The binder, a small helical protein, covers a patch of a bacterial thioesterase made of exposed strands and the loops beside them. The patch is mixed in character: oily side chains and bare backbone lie close to several acidic residues. Thioesterases are enzymes that cleave thioester bonds.

The target, a thioesterase from Alphaproteobacteria: MSEKMVVSPLQRFADFTVSYQGMFYPMETDHMGHANVRYYSRVFNESAYFTFTTVGITPNYMRKNNRGMAAITENYEYKREILPGDLIQVRSCLINFTPKSLHVWAVMIDPCTDEICSINDQICVSLDTIKRKSVPWPKKIFENGRKMIRSRPKIQ

The starting binder, 94 residues: SELIKEVEQEIAKALELLKQGPEFMKDPELFKKFAEAKQKAANKKAELATYFHKNKDKMSEEEKREYAEALERLLRQLKEIKRRHKEALNAANQ

A model of the two together, with the target as the first chain:
């Protein structure tokens, strides 16, 4: 008899950025007592900002250079409920990087149960906050971003 | 091993709190203890899994089976906590 070892999501994504860790509090529940969509949106948006820092898109860079980030496309998948008091961890990576945009992929995992709770991806553009227009990344950021691209994970 | 026992101890704490029924979640101190027990269990389980995966090439087939069975048992127990937690929430809303 052999026992099949299944690779857990935490192991599968061990080298992804840990872009958020937290506990779900009751204040963000829906009428069923579960996490509402605003909770997912807040967590994944905060996660994206941590992911930006891996290529040099930091709050300091954005303030000093009059730059911002705008999400132009967001996709969410909801796979398992999150209950008050549950822990969550988000792992993220870049799946594309163009001269003016990037594409973040992120997975929300319950570290207690090793279950995927939600998946998000976002296409975000570089903005000049004074001119209110998209603007190319600096060369260094673009080069860093191109080096960090991974294939989009498949989740059944 | 000692780490497995530590995870089991934290799981037992979480289960004991769930036995108090659905009202424990409205008591901030009991809710905090429940969350802390789950946090400690998750952290220690991750530590155990890391140890196993780093060292499994040096383990006998029996040792590998023992670790795999322990990790699967701990995971089942943590999933049972989530199941009972959901039941308590549903009962509180009735």
């Amino acid at each position: 008899m052999s026992e099949k070892m299944v690779v857990s999501p935490l192991q599968r994504f061990a080298d992804f950025t840990v872009s958020y860790q937290g506990m779900f509090y009751p204040m963000e529940t829906d009428h069923m007592g579960h996490a509402n969509v605003r909770y997912y949106s807040r967590v994944f948006n905060e996660s994206a900002y941590f992911t930006f820092t891996t290529v040099g898109i930091t709050p300091n860079y954005m303030r000093k250079n009059n730059r911002g980030m705008a999400a132009i496309t967001e996709n969410y998948e909801y796979k398992r409920e999150i209950l008050p008091g549950d822990l969550i961890q988000v792992r993220s990576c870049l799946i594309n990087f163009t001269p003016k945009s990037l594409h973040v992929w992120a997975v929300m995992i319950d570290p207690c149960t090793d279950e995927i709770c939600s998946i998000n991806d976002q296409i975000c553009v570089s903005l000049d906050t004074i001119k209110r227009k998209s603007v190319p990344w600096p060369k260094k950021i673009f080069e860093n971003g191109r080096k960090m691209i991974r294939s989009r994970p498949k989740i059944q | 091993s000692e780490l497995i026992k530590e995870v089991e101890q934290e799981i037992a704490k979480a289960l004991e709190l769930l036995k108090q029924g659905p009202e424990f979640m409205k008591d901030p101190e009991l809710f905090k203890k429940f969350a802390e027990a789950k946090q400690k269990a998750a952290n220690k389980k991750a530590e155990l899994a890391t140890y196993f995966h780093k060292n499994k090439d040096k383990m006998s087939e029996e040792e590998k089976r023992e670790y795999a069975e322990a990790l699967e048992r701990l995971l089942r127990q943590l999933k049972e906590i989530k199941r009972r937690h959901k039941e308590a929430l549903n009962a509180a809303n009735q």

Two binder helices did most of the work at the outset. On helix 3, Lys38 paired with the target's Asp86 and Lys45 with its Asp114, while Ala35 rested on Met23. On helix 4, Lys82 reached Asp86 and Asp110, and Leu78 lay against Cys112. Every structure and every binding outcome described here was computed, not measured, and may be mistaken. Each round tried one or two edits on the best design so far.

### Round 1: A68M and L75N

Both edits fell on helix 4 of the binder. Ala68 had touched the target's Met5, and Leu75 had lain against Thr113 and Asp114. A68M offered a longer oily side chain; L75N replaced an oily one with a shorter, polar one.

The pair ranked worse in the prediction, so the starting design stayed in place. The model gave no reliable placement for the variant, leaving no new contacts to read. Asn75 probably gave up some of leucine's nonpolar contact, but the two edits were not separated.

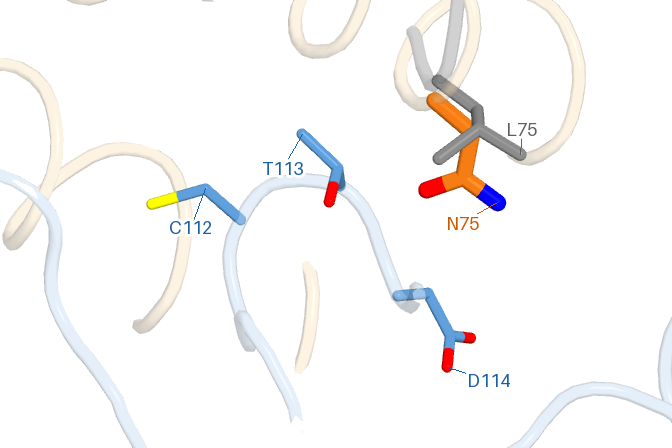
Close-up of L75N, with the old side chain in gray, the new one in orange and the target's Cys112, Thr113 and Asp114 in blue. In every panel, a dashed line is a polar contact in that particular model; the discussion ignores those that don't recur across predictions.

### Round 2: A35K and K86H

A35K put a long, charged side chain on helix 3, where Ala35 had rested on the target's Met23. K86H changed helix 4, where Lys86 had packed against Glu81 and formed a salt bridge with it.

This pair came out far ahead in the prediction and became the best design so far. The binder shifted on the target. Lys35 still lay against Met23, while His86 now packed on Leu83 and hydrogen-bonded to Asp86. Elsewhere, Asn43 gained a hydrogen bond to Gln21 and Ala46 met Leu10, though Lys38 lost its salt bridge with Asp86. Histidine's ring, both flat and polar, plausibly suited a spot with an oily and an acidic neighbor, but the gain belongs to the pair.

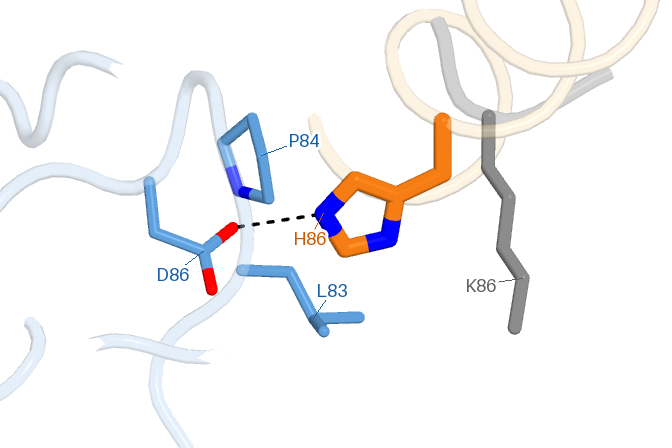
Close-up of K86H, with the old binder laid onto the new pose and the target's Leu83, Pro84 and Asp86 drawn.

### Round 3: A42G and T50S

Both edits trimmed helix 3. Ala42 had touched the target's Pro111, and Thr50 had packed on Ala14. A42G removed the side chain altogether; T50S kept the hydroxyl but dropped a methyl group.

The new version ranked better and was carried forward. Gly42 kept only slight contact with Leu87 and Pro111. Ser50 still packed on Ala14, and its side chain now hydrogen-bonded to the backbone of Leu10 and to Arg91. Lys45 lost its salt bridge with Asp114, while Ala49 gained contact with Leu10. Serine's small polar side chain may have suited this spot, although the two edits cannot be credited separately.

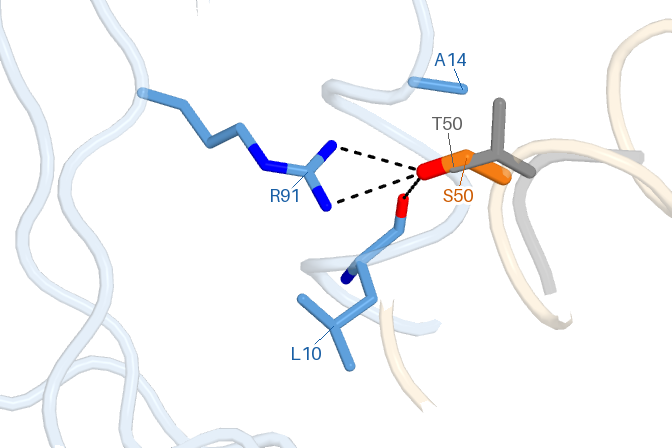
Close-up of T50S, with the target's Leu10, Ala14 and Arg91 drawn.

### Round 4: A46Y

Ala46, on helix 3, had packed on the target's Leu10. A46Y swapped its single methyl group for a large aromatic ring carrying a hydroxyl.

The edit was predicted to diminish binding greatly, and the best design so far was kept. No dependable arrangement emerged for Tyr46, so its contacts are unknown. The likeliest reason is size: tyrosine is far bulkier than alanine, and the helix may have had no room for it here.

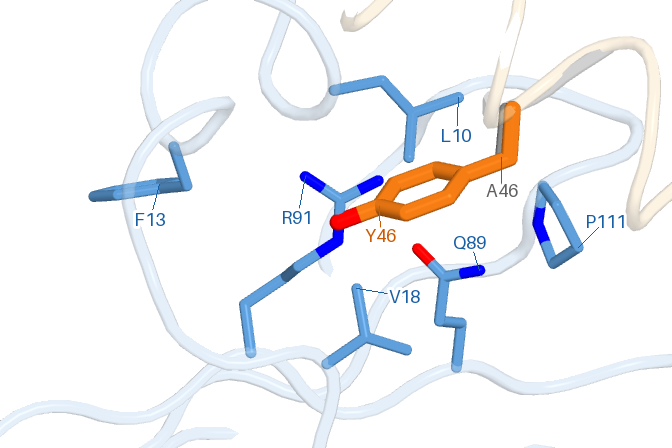
Close-up of A46Y, with the variant laid onto the earlier design's pose and the target's Leu10, Phe13, Val18, Gln89, Arg91 and Pro111 drawn.

### Round 5: L78A

Leu78 sat on helix 4 with its oily side chain against the target's Cys112. L78A cut that side chain back to a methyl group.

The shortened version was a far poorer predicted binder and was not carried forward. Its placement on the target was too uncertain to interpret. Alanine offers much less nonpolar surface than leucine, so lost packing near Cys112 is a reasonable inference.

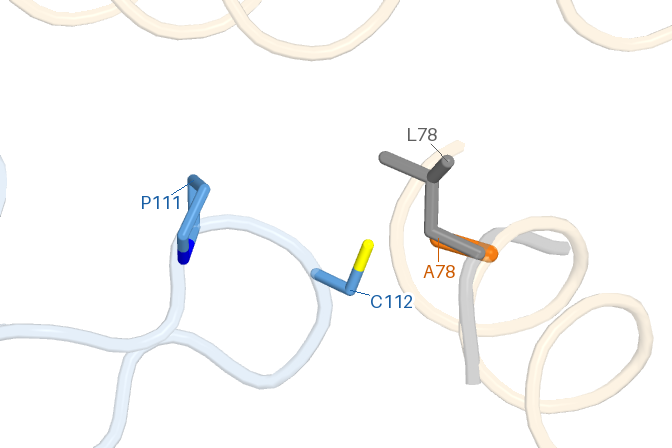
Close-up of L78A, with the variant laid onto the earlier design's pose and the target's Pro111 and Cys112 drawn.

### Round 6: G42I and F52Y

Both edits were on helix 3. Gly42 had made only slight contact with the target's Leu87 and Pro111, and Phe52 had brushed Gln11. G42I introduced a bulky, branched side chain; F52Y added a hydroxyl to an aromatic ring.

Together they fell far behind in the prediction, and the earlier design remained the best so far. The model could not settle the variant's position. Isoleucine's bulk may have crowded the space beside Leu87 and Pro111, but this round alone cannot tell which edit did the harm.

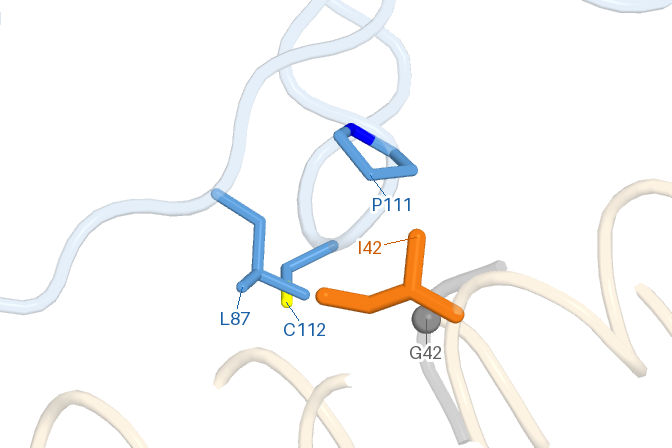
Close-up of G42I, with the variant laid onto the earlier design's pose and the target's Leu87, Pro111 and Cys112 drawn.

### Round 7: L78M

This edit returned to Leu78 on helix 4, still packed against the target's Cys112. L78M exchanged one oily side chain for another, longer and more flexible.

The prediction put the two versions about level, so the best design so far was unchanged. Met78 kept the contact with Cys112. Around it, Lys45 regained a salt bridge with Asp114 and Lys82 touched Cys112, while Ala49 lost Leu10. Methionine and leucine are both sizeable and nonpolar, which probably explains why one could stand in for the other.

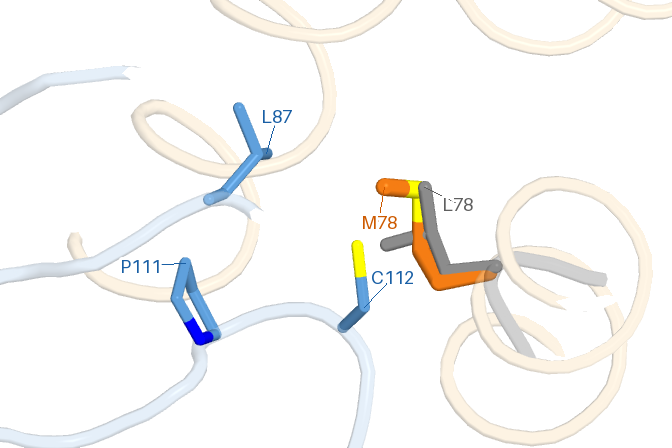
Close-up of L78M, with the target's Leu87, Pro111 and Cys112 drawn.

### Round 8: H85Y

His85, on helix 4, had packed on the target's Gly85. H85Y replaced its ring with a larger aromatic one.

The variant ranked far worse and was set aside. Tyr85 made only slight contact with Pro84 and Gly85. Losses also appeared on helix 3, where Phe31 no longer met Tyr25 and Lys38 no longer packed on Met23 or Leu87. Tyrosine's extra size may have disturbed the fit between the helices and the target.

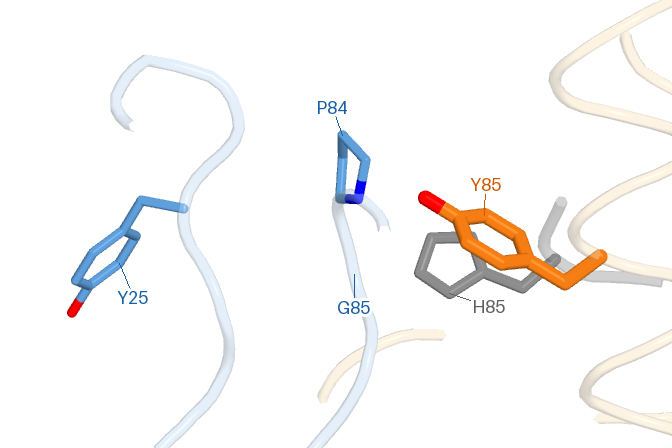
Close-up of H85Y, with the target's Tyr25, Pro84 and Gly85 drawn.

### Round 9: K45F and K79R

On helix 3, the side chain of Lys45 had hydrogen-bonded to the backbone of the target's Pro111. On helix 4, Lys79 had packed on Thr113. K45F exchanged charge for an oily ring, whereas K79R kept the positive charge in a larger side chain.

The double edit was predicted to diminish binding greatly, and it was not kept. No trustworthy pose was available to show what the new side chains did. Phenylalanine's side chain cannot make the hydrogen bond that lysine had made, which may have contributed, but the effect of K79R remains unseparated.

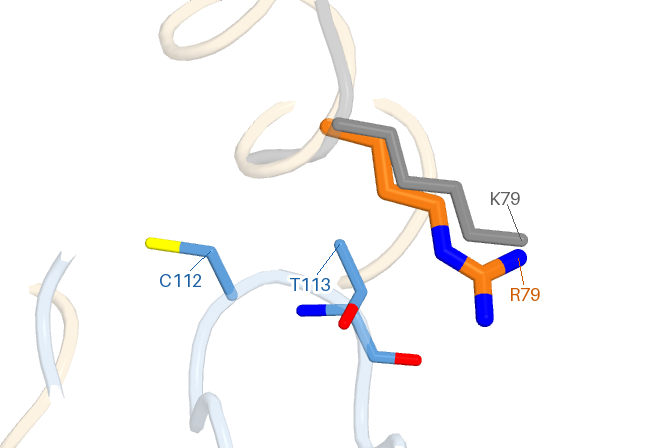
Close-up of K79R, with the variant laid onto the earlier design's pose and the target's Cys112 and Thr113 drawn.

### Round 10: F52Q

Phe52, on helix 3, had only grazed the target's Gln11. F52Q replaced the aromatic ring with a polar, uncharged side chain.

Predicted binding was about the same, and the best design so far kept its Phe52. Gln52 formed a hydrogen bond with Gln11, Lys45 paired with Asp114, and Ala49 lost Leu10. Since the original ring had touched so little, there was probably not much to lose by removing it.

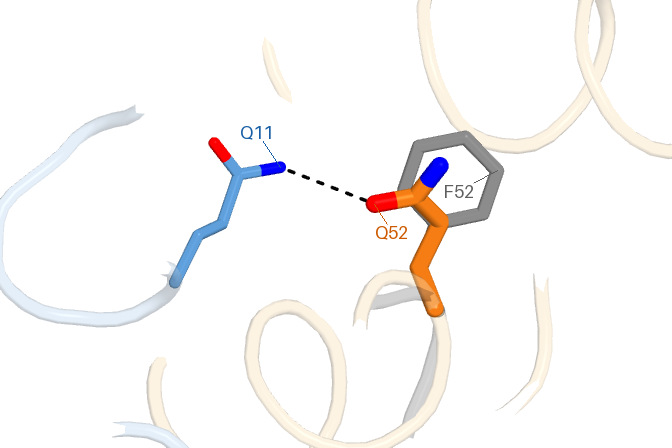
Close-up of F52Q, with the target's Gln11 drawn.

### Round 11: N43F

Asn43, on helix 3, had packed on the target's Gln21. N43F put a large, oily aromatic ring in place of a small polar side chain.

It was a better predicted binder and became the best design so far. Phe43 packed on Gln21, Gly22, Leu87, Ile88 and Pro111. Lys45 also gained a salt bridge with Asp114, while Gln39 lost Leu87. The broad nonpolar ring probably suited the oily residues within reach, and here the edit stood alone.

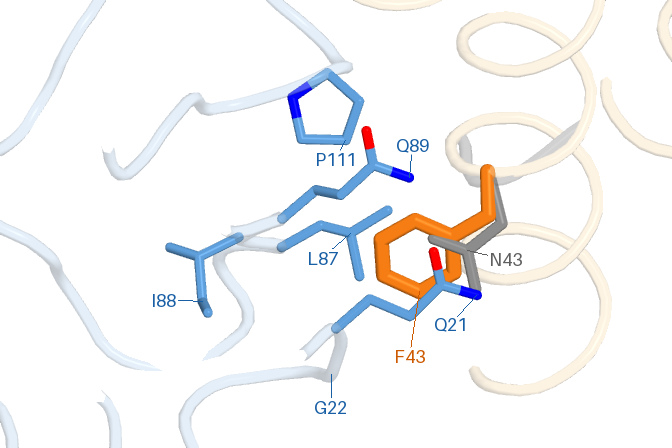
Close-up of N43F, with the target's Gln21, Gly22, Leu87, Ile88, Gln89 and Pro111 drawn.

### Round 12: K38L and F43D

Both edits were on helix 3. Lys38 had packed on the target's Met23 and Leu87 while its side chain hydrogen-bonded to the backbone of Gly85. Phe43 had the wide contact just described. K38L removed a charge; F43D replaced an oily ring with a small acidic group.

In the prediction the pair came out far behind, and neither edit was carried forward. The variant had no pose firm enough to analyze. Aspartate is a poor match for oily neighbors such as Leu87 and Ile88, while leucine's side chain cannot hydrogen-bond; either change, or both, could have mattered.

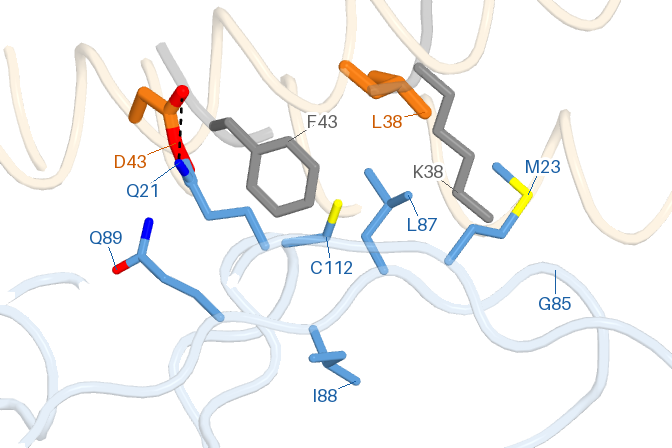
Close-up of F43D and K38L, with the target's Gln21, Met23, Gly85, Leu87, Ile88, Gln89 and Cys112 drawn.

### Round 13: Q39E and L75V

Gln39, on helix 3, had packed on the target's Met23; Leu75, on helix 4, had packed on Thr113 and Asp114. Q39E added a negative charge at similar size, and L75V shortened an oily side chain.

This version ranked about the same, so the best design so far stood. Glu39 made slight contact with Met23 and Leu87, Val75 lightly touched Cys112 and Thr113, and Lys45 lost its salt bridge with Asp114. These looser contacts do not explain the level result.

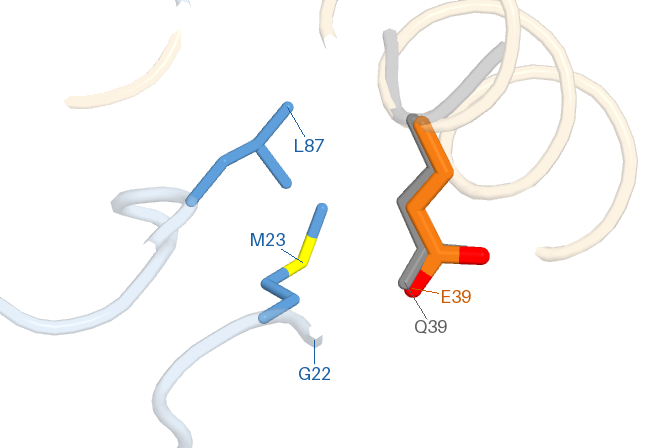
Close-up of Q39E, with the target's Gly22, Met23 and Leu87 drawn.

### Round 14: F31Y and H86R

Phe31, on helix 3, had lightly touched the target's Tyr25. His86, on helix 4, had packed on Leu83 and hydrogen-bonded to Asp86. F31Y added a hydroxyl; H86R brought a longer, positively charged side chain.

The prediction showed no clear change, and the earlier design was retained. Arg86 kept Leu83, formed a salt bridge with Asp86, and its side chain hydrogen-bonded to the backbone of Pro84. Tyr31 had no lasting contact with the target. Meanwhile, Lys82 lost its own salt bridge with Asp86, so the new charge pairing may simply have offset an old one.

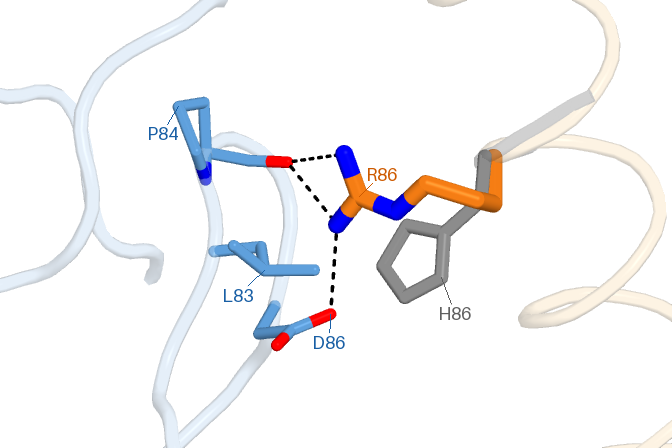
Close-up of H86R, with the target's Leu83, Pro84 and Asp86 drawn.

### Round 15: H86N and N93A

His86 again had its packing on the target's Leu83 and its hydrogen bond to Asp86. Asn93, in a loop near the binder's end, had only grazed Met32. H86N kept a polar side chain but lost the ring; N93A left just a methyl group.

Once more the variant came out level, and the best design so far did not change. Asn86 made slight contact with Leu83, Pro84 and Asp86, and Ala93 had no steady contact. The weaker contacts at position 86 do not explain why the ranking held.

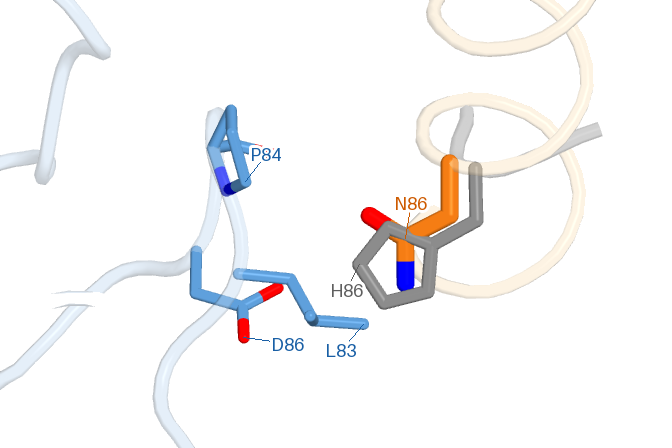
Close-up of H86N, with the target's Leu83, Pro84 and Asp86 drawn.

### The final design

The overall best was the design reached in round 11, carrying A35K, K86H, A42G, T50S and N43F. It ranked far better than the start in the prediction.

The final binder: SELIKEVEQEIAKALELLKQGPEFMKDPELFKKFKEAKQKAGFKKAELASYFHKNKDKMSEEEKREYAEALERLLRQLKEIKRRHHEALNAANQ

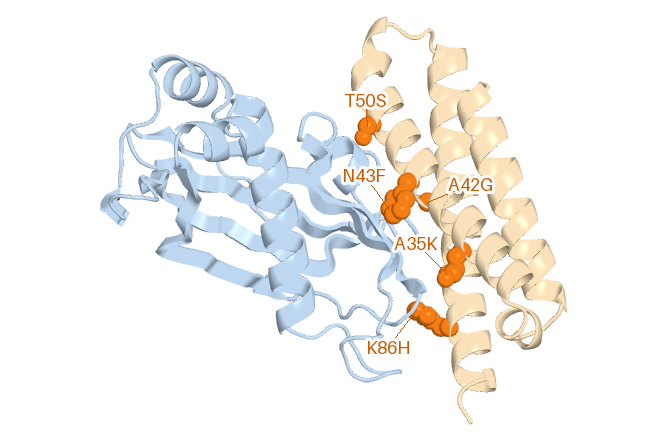
The whole final complex, with the target in pale blue, the binder in pale orange and the side chains that differ from the start as orange spheres.

### What this target wants from a binder

The predictions favor a broad oily side chain at position 43 of the binder, facing the target's Gln21, Gly22, Leu87, Ile88 and Pro111. Phenylalanine outranked asparagine there in a clean comparison; aspartate fared badly, though alongside K38L. Position 78, against Cys112, favors a sizeable nonpolar side chain: leucine and methionine ranked alike, and alanine far worse.

Space matters as much as oiliness. Position 46, near Leu10, favors alanine over tyrosine, and position 85, near Gly85, favors histidine over tyrosine. Glycine at 42 and serine at 50 were favored as a pair. Isoleucine at 42 is best avoided, with the caution that it was tried only with F52Y.

Lysines at 38, 45 and 82 suit the exposed backbone and acidic residues in the final model, reaching Gly85, Pro111, Asp86, Asp110 and Asp114 between them. Replacing Lys38 or Lys45 with an oily residue looks risky, though each was tested only in company. Position 86 is more forgiving: histidine arrived in a strongly favored pair, yet arginine and asparagine later held level, each beside another edit. Position 52 tolerated either phenylalanine or glutamine, so the predictions favor spending effort first on the oily contact at 43, the packing at 78 and the tight spots at 46 and 85.